# Reading an Acidic Patch: A Binder Against Acyl Carrier Protein

How does a small helical protein hold on to a surface that is mostly negative charge, broken by small greasy patches? That is the problem posed by the acyl carrier protein of Bacillaceae, a member of the family that carries growing fatty acid chains. Aspartates and glutamates invite partners of opposite charge, while nearby leucines, an isoleucine and a phenylalanine offer places to bury nonpolar surface. A binder has to serve both.

The structures and effects below all come from a structure prediction model and its scoring of the interface; no experiment has confirmed them.

Target sequence: MITKELSLEVVTDTVLNILKEEACLDSINVNDTLKNLDIDSLTFAEVLSNLEDTLDVEIELDDSLFKQSDLSVEDFIDAVYKGINQ

Starting binder sequence: SEKFEEKIEKRIKRFLKRVKKESPYFYRRVKALLYLFDKAMDKVEDDEEELERYLKRFEKLIDRYEKKFERFMKRKAAQ

Predicted complex (target, then binder):
């Protein structure tokens, strides 16, 4: 397993850019839920795969995150950041 | 003849078996993809056009993870 240490700032910017592209949004409020942004579970998995490719990392996420409808963008960023640095 | 959804499901299951001994990361991720596949099939089974679109998206997503896994295995072998 290959791991990297990346700053929260880099992770945040990358997540926001990918979400804007995938959801066709001009801007994102980090307090919005992925559901409010019309990001379903399949789109979520596609975003995650793209994020892993862009950052060139493996991101370890708890299986429950694939089931949550109320996950905020901020919570997603935090989970990604922690999943890279575990 | 075998339906497209059955081919995709078998592909995911074969991939899961391949990764199980090689990487906990890929194993857990491919398990998650199989879960998402099963859930999506339950929701869209009555709409053939939507089903086909979902299957193509899953096929592309699986392609991406297989490529990631092959790169992982090449890096591992080069060490």
């Amino acid at each position: 397993m290959i791991t990297k240490e990346l700053s929260l700032e880099v992770v945040t910017d990358t997540v926001l850019n990918i979400l804007k592209e995938e959801a066709c949004l001009d801007s994102i409020n980090v307090n919005d839920t992925l559901k409010n942004l019309d990001i379903d579970s399949l789109t979520f998995a596609e975003v995650l795969s793209n994020l892993e490719d862009t950052l060139d990392v493996e991101i370890e996420l708890d299986d429950s995150l694939f089931k949550q409808s109320d996950l905020s963008v901020e919570d997603f960023i935090d989970a990604v950041y922690k999943g890279i640095n575990q | 003849s075998e339906k497209f959804e059955e081919k995709i499901e078998k592909r995911i299951k074969r991939f899961l078996k391949r990764v199980k001994k090689e990487s906990p990361y890929f194993y857990r991720r491919v398990k998650a993809l199989l879960y998402l596949f099963d859930k999506a099939m339950d929701k869209v089974e009555d709409d053939e056009e939507e089903l086909e679109r979902y299957l193509k998206r899953f096929e592309k997503l699986i392609d991406r993870y297989e490529k990631k896994f092959e790169r992982f295995m090449k890096r591992k072998a080069a060490q």

The binder is a 79-residue minibinder that meets the target through its helices 2 and 3. In the starting model, binder Tyr25, Arg28 and Arg29 face target Glu52, Glu58, Ile59 and Glu60. Binder Tyr54, Arg57, Phe58 and Leu61 cover the stretch from Asp40 to Glu46, and Arg64, Tyr65 and Lys68 reach Ser49, Glu52 and Asp53. This design is the first parent; a mutant replaces it only if it scores higher.

## The helix 2 edge, facing Glu52 to Glu60

What happens when the mutant carries Arg29Gln/Ala32Val, both on binder helix 2?

Prediction: this mutant scores far below the parent, which stays. Arg29 forms a salt bridge with target Glu52, hydrogen-bonds to the backbone of Ile59 and packs against Leu48 and Phe66. Gln29 keeps only marginal contact with Leu48 and Glu52, probably because a neutral side chain cannot form the salt bridge. Val32 still packs against Phe66, as Ala32 does.

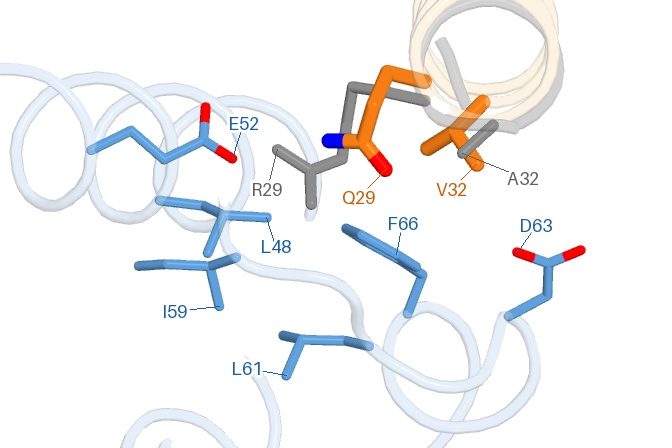
Close-up of Arg29Gln/Ala32Val, with the old side chains in gray, the new ones in orange and target residues including Leu48, Glu52, Ile59 and Phe66 in blue. Dashes in these pictures mark polar contacts in a single prediction; only those that persist from model to model count as bonds in the text.

How does the parent compare with a mutant carrying Tyr25Arg/Arg28Asn on helix 2 and Phe58Val/Arg64His on helix 3?

Prediction: the mutant is expected to diminish binding, so the parent is kept. Arg25 gains salt bridges with target Glu58 and Glu60, but Asn28 gives up the one Arg28 makes with Glu60. Val58 hardly reaches Leu42, where Phe58 packs, and His64 trades a salt bridge with Asp53 for hydrogen bonds to Glu52 and Asp53. The new charge pairs at position 25 apparently do not make up for the other losses.

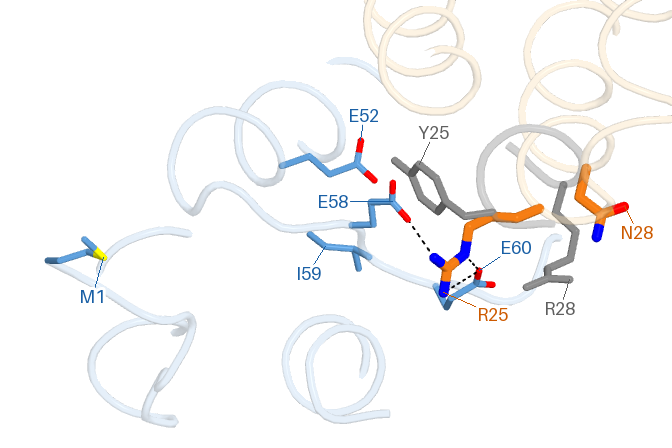
Close-up of Tyr25Arg/Arg28Asn near target Glu52, Glu58, Ile59 and Glu60.

Does Tyr25Lys/Arg29Phe, which moves a positive charge along helix 2, help or hurt?

Prediction: predicted affinity is much lower, and the parent remains. Lys25 forms salt bridges with target Glu52 and Glu58, where Tyr25 has a hydrogen bond and packing. Phe29 retains packing on Phe66 but loses the Glu52 salt bridge and the bond to the Ile59 backbone. An aromatic ring has no charge to offer Glu52, a likely part of the cost.

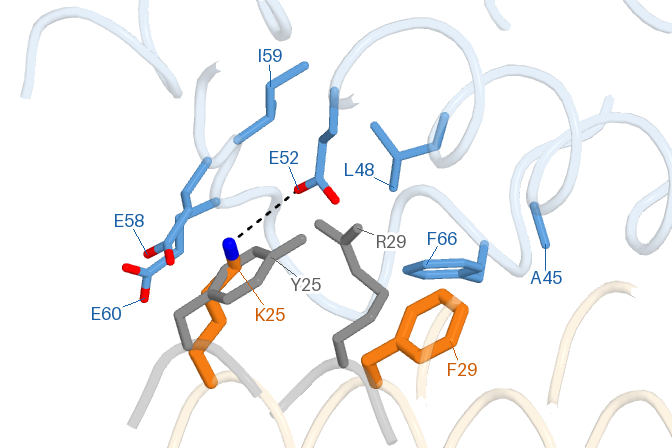
Close-up of Tyr25Lys/Arg29Phe near target Leu48, Glu52, Glu58, Ile59 and Phe66.

## The middle of helix 3, over Leu42 to Glu46

What do Arg57Leu/Leu61Tyr do, one turn apart on binder helix 3?

Prediction: the mutant falls far below the parent, which is retained. Arg57 packs on target Leu42, hydrogen-bonds to Thr43 and forms a salt bridge with Glu46; Leu61 packs on Ala45 and Glu46. The model gives no reliable placement for the mutant, so its new contacts cannot be read. Leucine's lack of charge at position 57 may contribute.

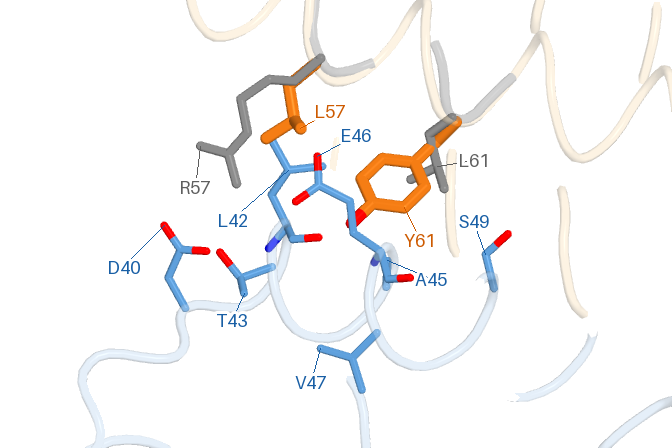
Close-up of Arg57Leu/Leu61Tyr, the mutant laid onto the parent's pose, near target Leu42, Thr43, Ala45 and Glu46.

## Across both helices

What follows from Tyr25His/Tyr35Ala on helix 2 with Leu61His/Arg64His on helix 3?

Prediction: a large drop in score, and no change of parent. His25 hydrogen-bonds to target Glu52 and Glu60, and His61 packs on Leu42, Ala45 and Glu46, so neither position falls silent. Ala35, however, loses the packing on Lys67, and His64 loses the salt bridge with Asp53. Arg64's lost charge pairing is a plausible factor, but the four replacements cannot be separated.

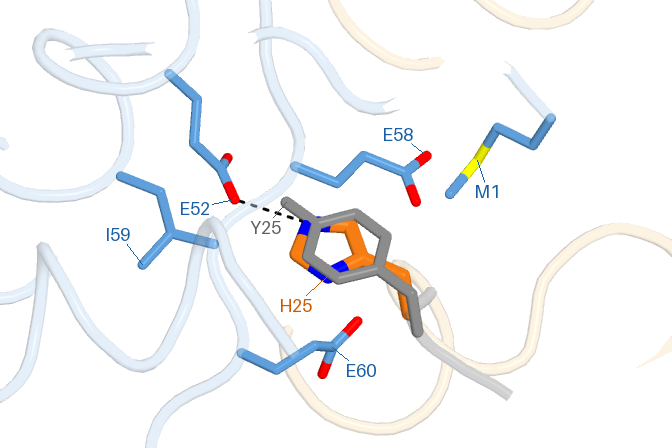
Close-up of Tyr25His near target Glu52, Glu58, Ile59 and Glu60.

And Tyr25His/Arg29Val on helix 2, joined by Glu49Lys/Tyr65Ile on helix 3?

Prediction: this mutant scores below the parent, which carries on unchanged. His25 again hydrogen-bonds to target Glu52 and Glu60. Val29 makes no lasting contact in place of Arg29's salt bridge and backbone bond, and Ile65 loses Tyr65's packing on Ser49 and hydrogen bond to Glu52. Position 49 touches nothing either way. The likeliest cost is the loss of polar groups at 29 and 65.

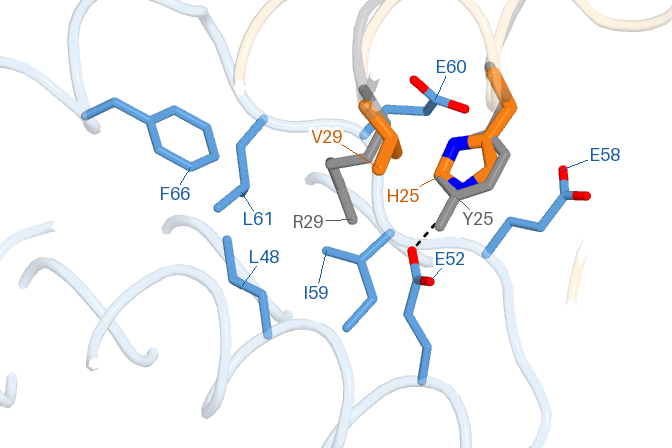
Close-up of Tyr25His/Arg29Val near target Leu48, Glu52, Glu58, Ile59 and Glu60.

## The lower half of helix 3, beside Ser49 to Asp53

Consider Phe4Met, on helix 1 away from the target, with Lys68Met, on helix 3 beside it. What is the effect?

Prediction: the pair is predicted to boost binding, so both replacements carry forward into a new parent. Lys68 forms salt bridges with target Glu52 and Asp53 and a hydrogen bond to the Ser49 backbone; Met68 only packs on Glu52 and Asp53. Elsewhere, Arg64 gains a salt bridge with Glu22 and Tyr25 a hydrogen bond to the Ile59 backbone. These gains may offset the lost charge, though the contacts do not settle the matter.

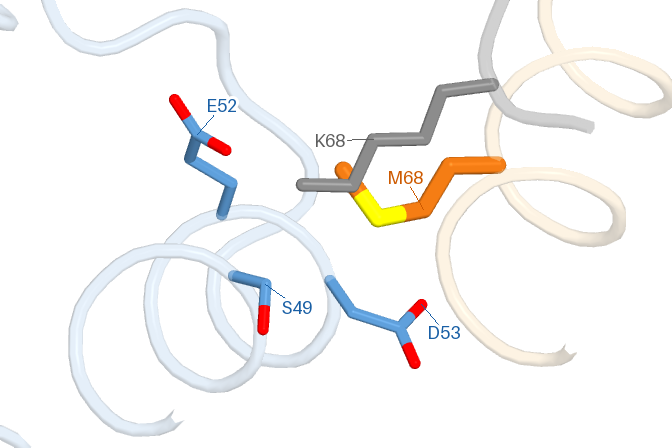
Close-up of Lys68Met near target Ser49, Glu52 and Asp53.

From this parent, what do Phe26Ala/Leu36Phe on helix 2 and Leu61Phe/Arg64Leu on helix 3 bring?

Prediction: predicted affinity is far lower, and the parent holds its place. Leu64 still packs on target Ser49, Asn50 and Asp53 but loses Arg64's salt bridge with Glu22 and its hydrogen bonds to Ser49 and the Glu46 backbone. Phe61 adds packing on Leu42, while Phe36 loses Leu36's packing on Ser41 and Leu42. Greasy bulk probably cannot replace Arg64's polar contacts.

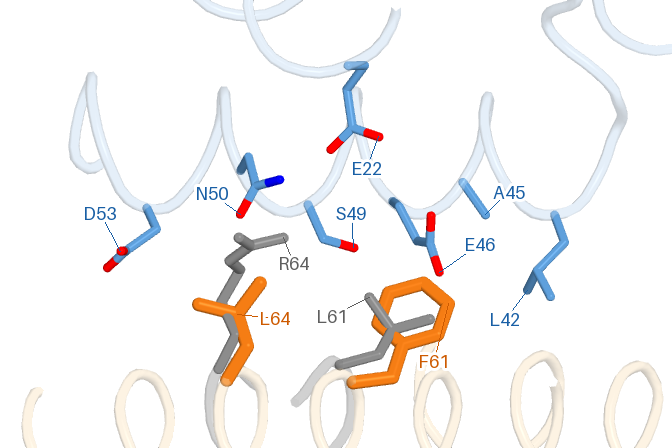
Close-up of Leu61Phe/Arg64Leu near target Glu22, Leu42, Glu46, Ser49 and Asp53.

## Positions 29 and 61 together

Can Arg29Tyr on helix 2 pair with Leu61Phe on helix 3?

Prediction: the mutant is expected to diminish binding sharply, leaving the parent as it is. Arg29 supplies a salt bridge to target Glu52 and a hydrogen bond to the Ile59 backbone; Leu61 packs on Ala45 and Glu46. No trustworthy pose emerges for the mutant. Tyrosine, though polar, lacks the positive charge for Glu52, which may matter here.

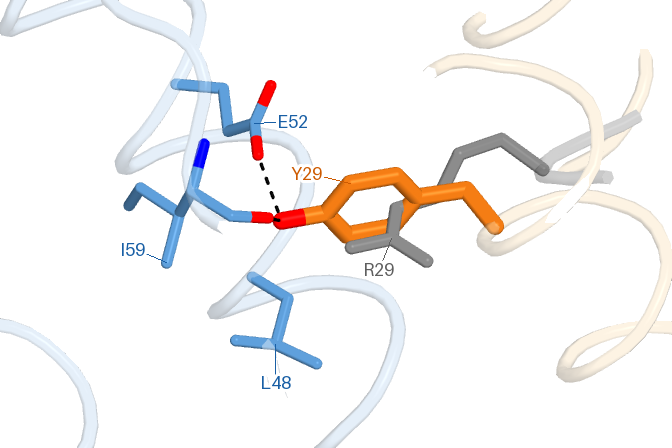
Close-up of Arg29Tyr near target Leu48, Glu52 and Ile59.

## Position 25 and the rim

What is the result of Phe15Leu on helix 1, Tyr25His on helix 2 and Glu49Lys/Lys67Arg on helix 3?

Prediction: this mutant scores above the parent, and all four replacements are carried forward. His25 hydrogen-bonds to target Glu52 and Glu60 and packs on Glu58, whereas Tyr25 bonds to Glu52 and the Ile59 backbone. Arg67 keeps Lys67's salt bridge with Asp53; positions 15 and 49 have no target contact before or after. The second acidic partner for His25 may help, but no single replacement can be credited.

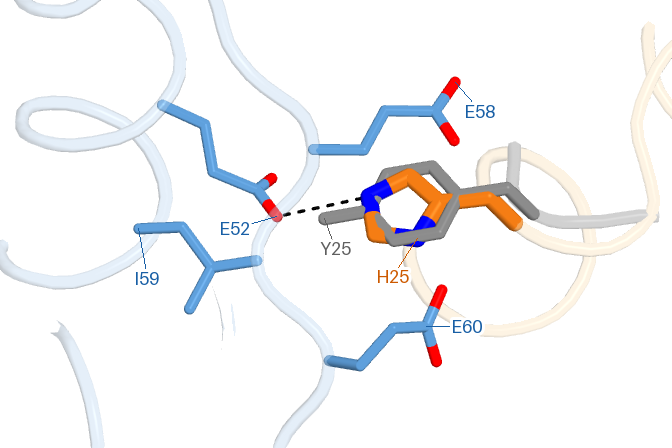
Close-up of Tyr25His near target Glu52, Glu58, Ile59 and Glu60.

## The arginines of helix 3

With that mutant as parent, what do Phe26Trp/Leu36Lys on helix 2 and Arg57Glu/Arg71Glu on helix 3 do?

Prediction: a steep fall below the parent, which stays. Arg57 pairs with target Glu46, and Arg71 with Asp53 and Asp56. Glutamate at either position would set negative charge against negative charge, a probable source of repulsion. The predicted pose is too uncertain to show new contacts.

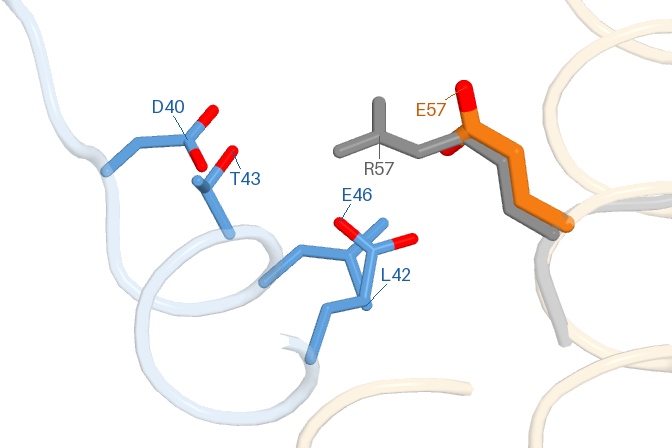
Close-up of Arg57Glu, the mutant laid onto the parent's pose, near target Asp40, Leu42, Thr43 and Glu46.

How does a mutant with Arg57Tyr/Lys60Phe/Arg64Glu/Phe72Glu, all on helix 3, fare?

Prediction: it scores far below the parent, so nothing is adopted. Arg57 and Arg64 form salt bridges with target Glu46 and Glu22, while Lys60 and Phe72 make only glancing contact with Glu22 and Glu58. The model is unsure how this mutant sits. Negative charge at 64, facing an acidic surface, is a likely contributor.

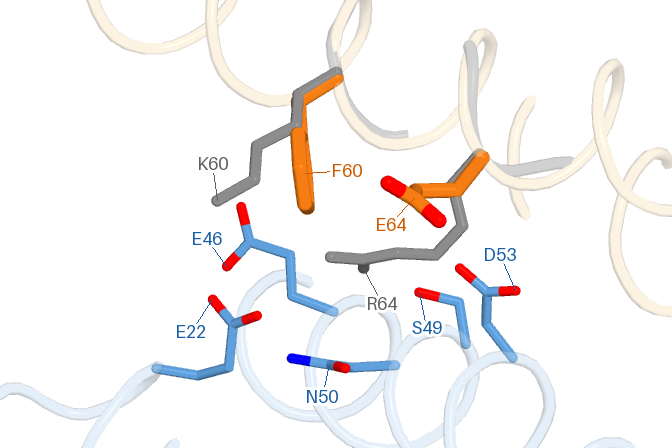
Close-up of Lys60Phe/Arg64Glu, the mutant laid onto the parent's pose, near target Glu22, Glu46, Ser49 and Asp53.

What if Arg28Tyr on helix 2 joins Arg57Lys/Arg64Ala/Arg71Leu on helix 3?

Prediction: predicted affinity drops a long way, and the parent survives. Lys57 keeps a positive charge, but Tyr28, Ala64 and Leu71 remove the charges that pair with target Glu60, Glu22, Asp53 and Asp56. That threefold loss is the simplest reading; the mutant's own contacts are too poorly defined to test it.

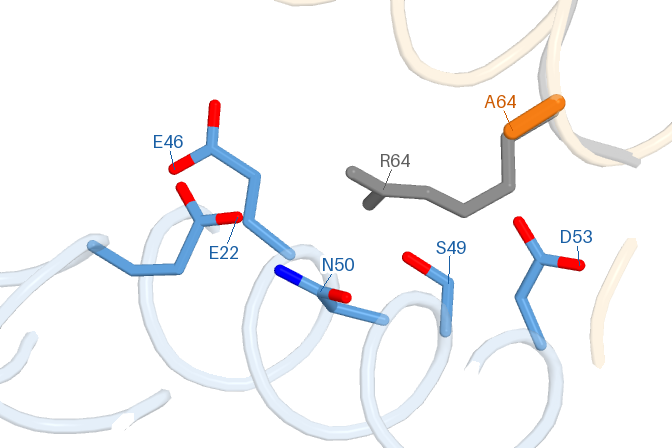
Close-up of Arg64Ala, the mutant laid onto the parent's pose, near target Glu22, Glu46, Ser49 and Asp53.

Are gentler changes, Leu36Val on helix 2 with Arg64Thr/Arg67Gln/Arg75Lys on helix 3, tolerated?

Prediction: the mutant is expected to diminish binding, and the parent continues. Val36 packs on target Ser41, Leu42 and Phe66, and Lys75 preserves the salt bridge with Asp56. Thr64, however, only grazes Ser49 and Asp53, and Gln67 loses its hold on Asp53. The loss of two positive charges probably outweighs the added packing.

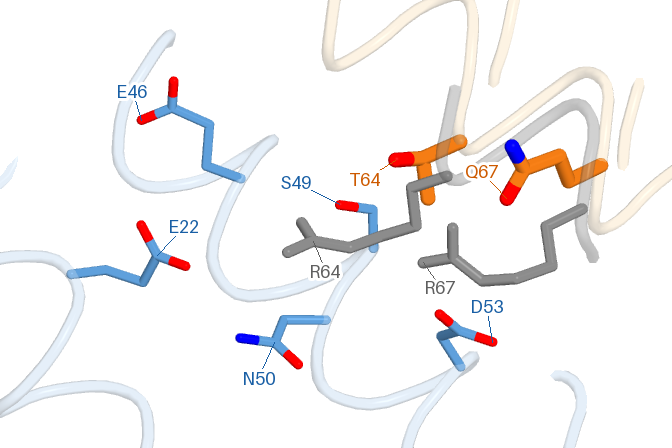
Close-up of Arg64Thr/Arg67Gln near target Glu22, Glu46, Ser49, Asn50 and Asp53.

What becomes of Arg57His/Tyr65Lys, both on helix 3?

Prediction: the mutant lands well below the parent, which is unchanged. Arg57 contacts target Leu42, Thr43 and Glu46, and Tyr65 packs on Ser49. With no dependable pose, the replacement contacts stay unknown. Histidine is smaller than arginine and often neutral, so a weaker hold on Glu46 is plausible.

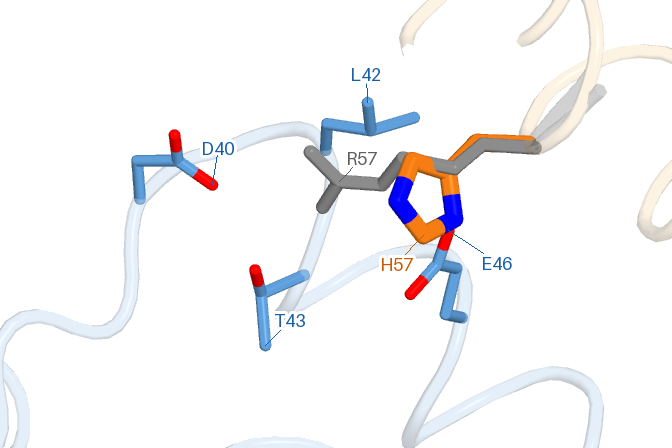
Close-up of Arg57His near target Asp40, Leu42, Thr43 and Glu46.

## Helix 1 and the edge near Glu58

What do Glu2Arg/Glu5Ala/Lys10Gly on helix 1 and Phe26Tyr on helix 2 change?

Prediction: almost nothing; the mutant scores level with the parent and is not adopted. The three helix 1 positions have no target contact before or after, and residue 26 only brushes target Glu58 as either Phe or Tyr. Unchanged contacts fit an unchanged score.

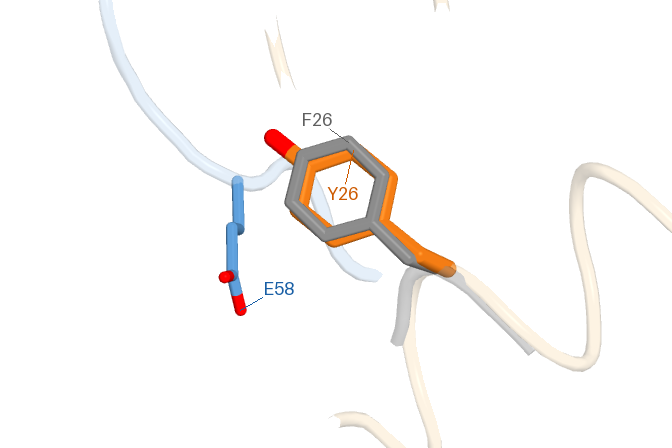
Close-up of Phe26Tyr near target Glu58.

## Nonpolar contacts near Leu42

How does Ser23Ala, in a loop, combine with Phe26Met on helix 2 and Tyr54Ile/Leu61Ile on helix 3?

Prediction: this mutant scores below the parent, which stands. Ile54 loses Tyr54's packing on target Leu42, while Ile61 packs on Ala45 as well as Glu46. His25 also loses its hydrogen bond to Glu52, and Arg28 shifts its salt bridge from Glu60 to Asp63. The smaller, nonaromatic side chain at 54 may be part of the cost.

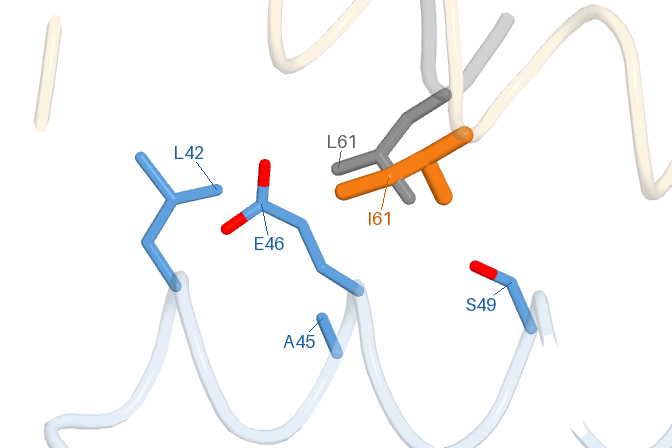
Close-up of Leu61Ile near target Leu42, Ala45, Glu46 and Ser49.

## The best design and what this target wants

The overall best is the parent carrying Phe4Met, Phe15Leu, Tyr25His, Glu49Lys, Lys67Arg and Lys68Met. It scores far above the starting design, with a confidently predicted interface.

Final binder sequence: SEKMEEKIEKRIKRLLKRVKKESPHFYRRVKALLYLFDKAMDKVEDDEKELERYLKRFEKLIDRYERMFERFMKRKAAQ

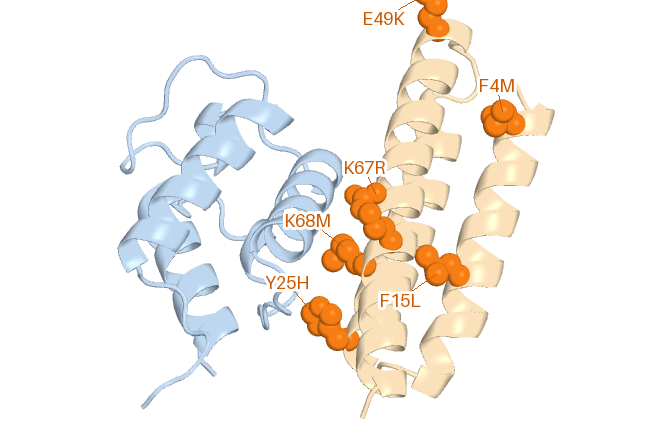
The whole final complex, target in pale blue and binder in pale orange, with side chains that differ from the start shown as orange spheres.

The predictions favor arginine at binder positions 29, 57 and 64. Arg29 serves target Glu52 and the Ile59 backbone; Arg57 serves Leu42, Thr43 and Glu46; Arg64 links Glu22, the Glu46 backbone, Ser49 and Asp53. Every mutant that replaces one of them scores lower, whether the newcomer is nonpolar, aromatic, neutral and polar or, at 57 and 64, acidic. Even Arg57Lys sits in a poor mutant, though always with other replacements, so no position's share is isolated.

Around these anchors, the predictions support positive charge at 28, 67, 71 and 75, facing Glu60, Asp53 and Asp56. Not every charge is needed: Met68 replaces a lysine within an improved pair. Position 25 suits histidine in the best design, yet histidine also appears in two weaker mutants, so its value depends on context or is masked by its companions.

For the greasy patch, the models favor keeping Leu36, Tyr54, Phe58 and Leu61 near Ser41, Leu42, Ala45 and Glu46. Extra packing there does not rescue a mutant that has lost its arginines. What to avoid, above all, is acidic side chains facing this acidic surface, and trading arginine for bulk. Helix 1 positions without target contact seem freer to vary.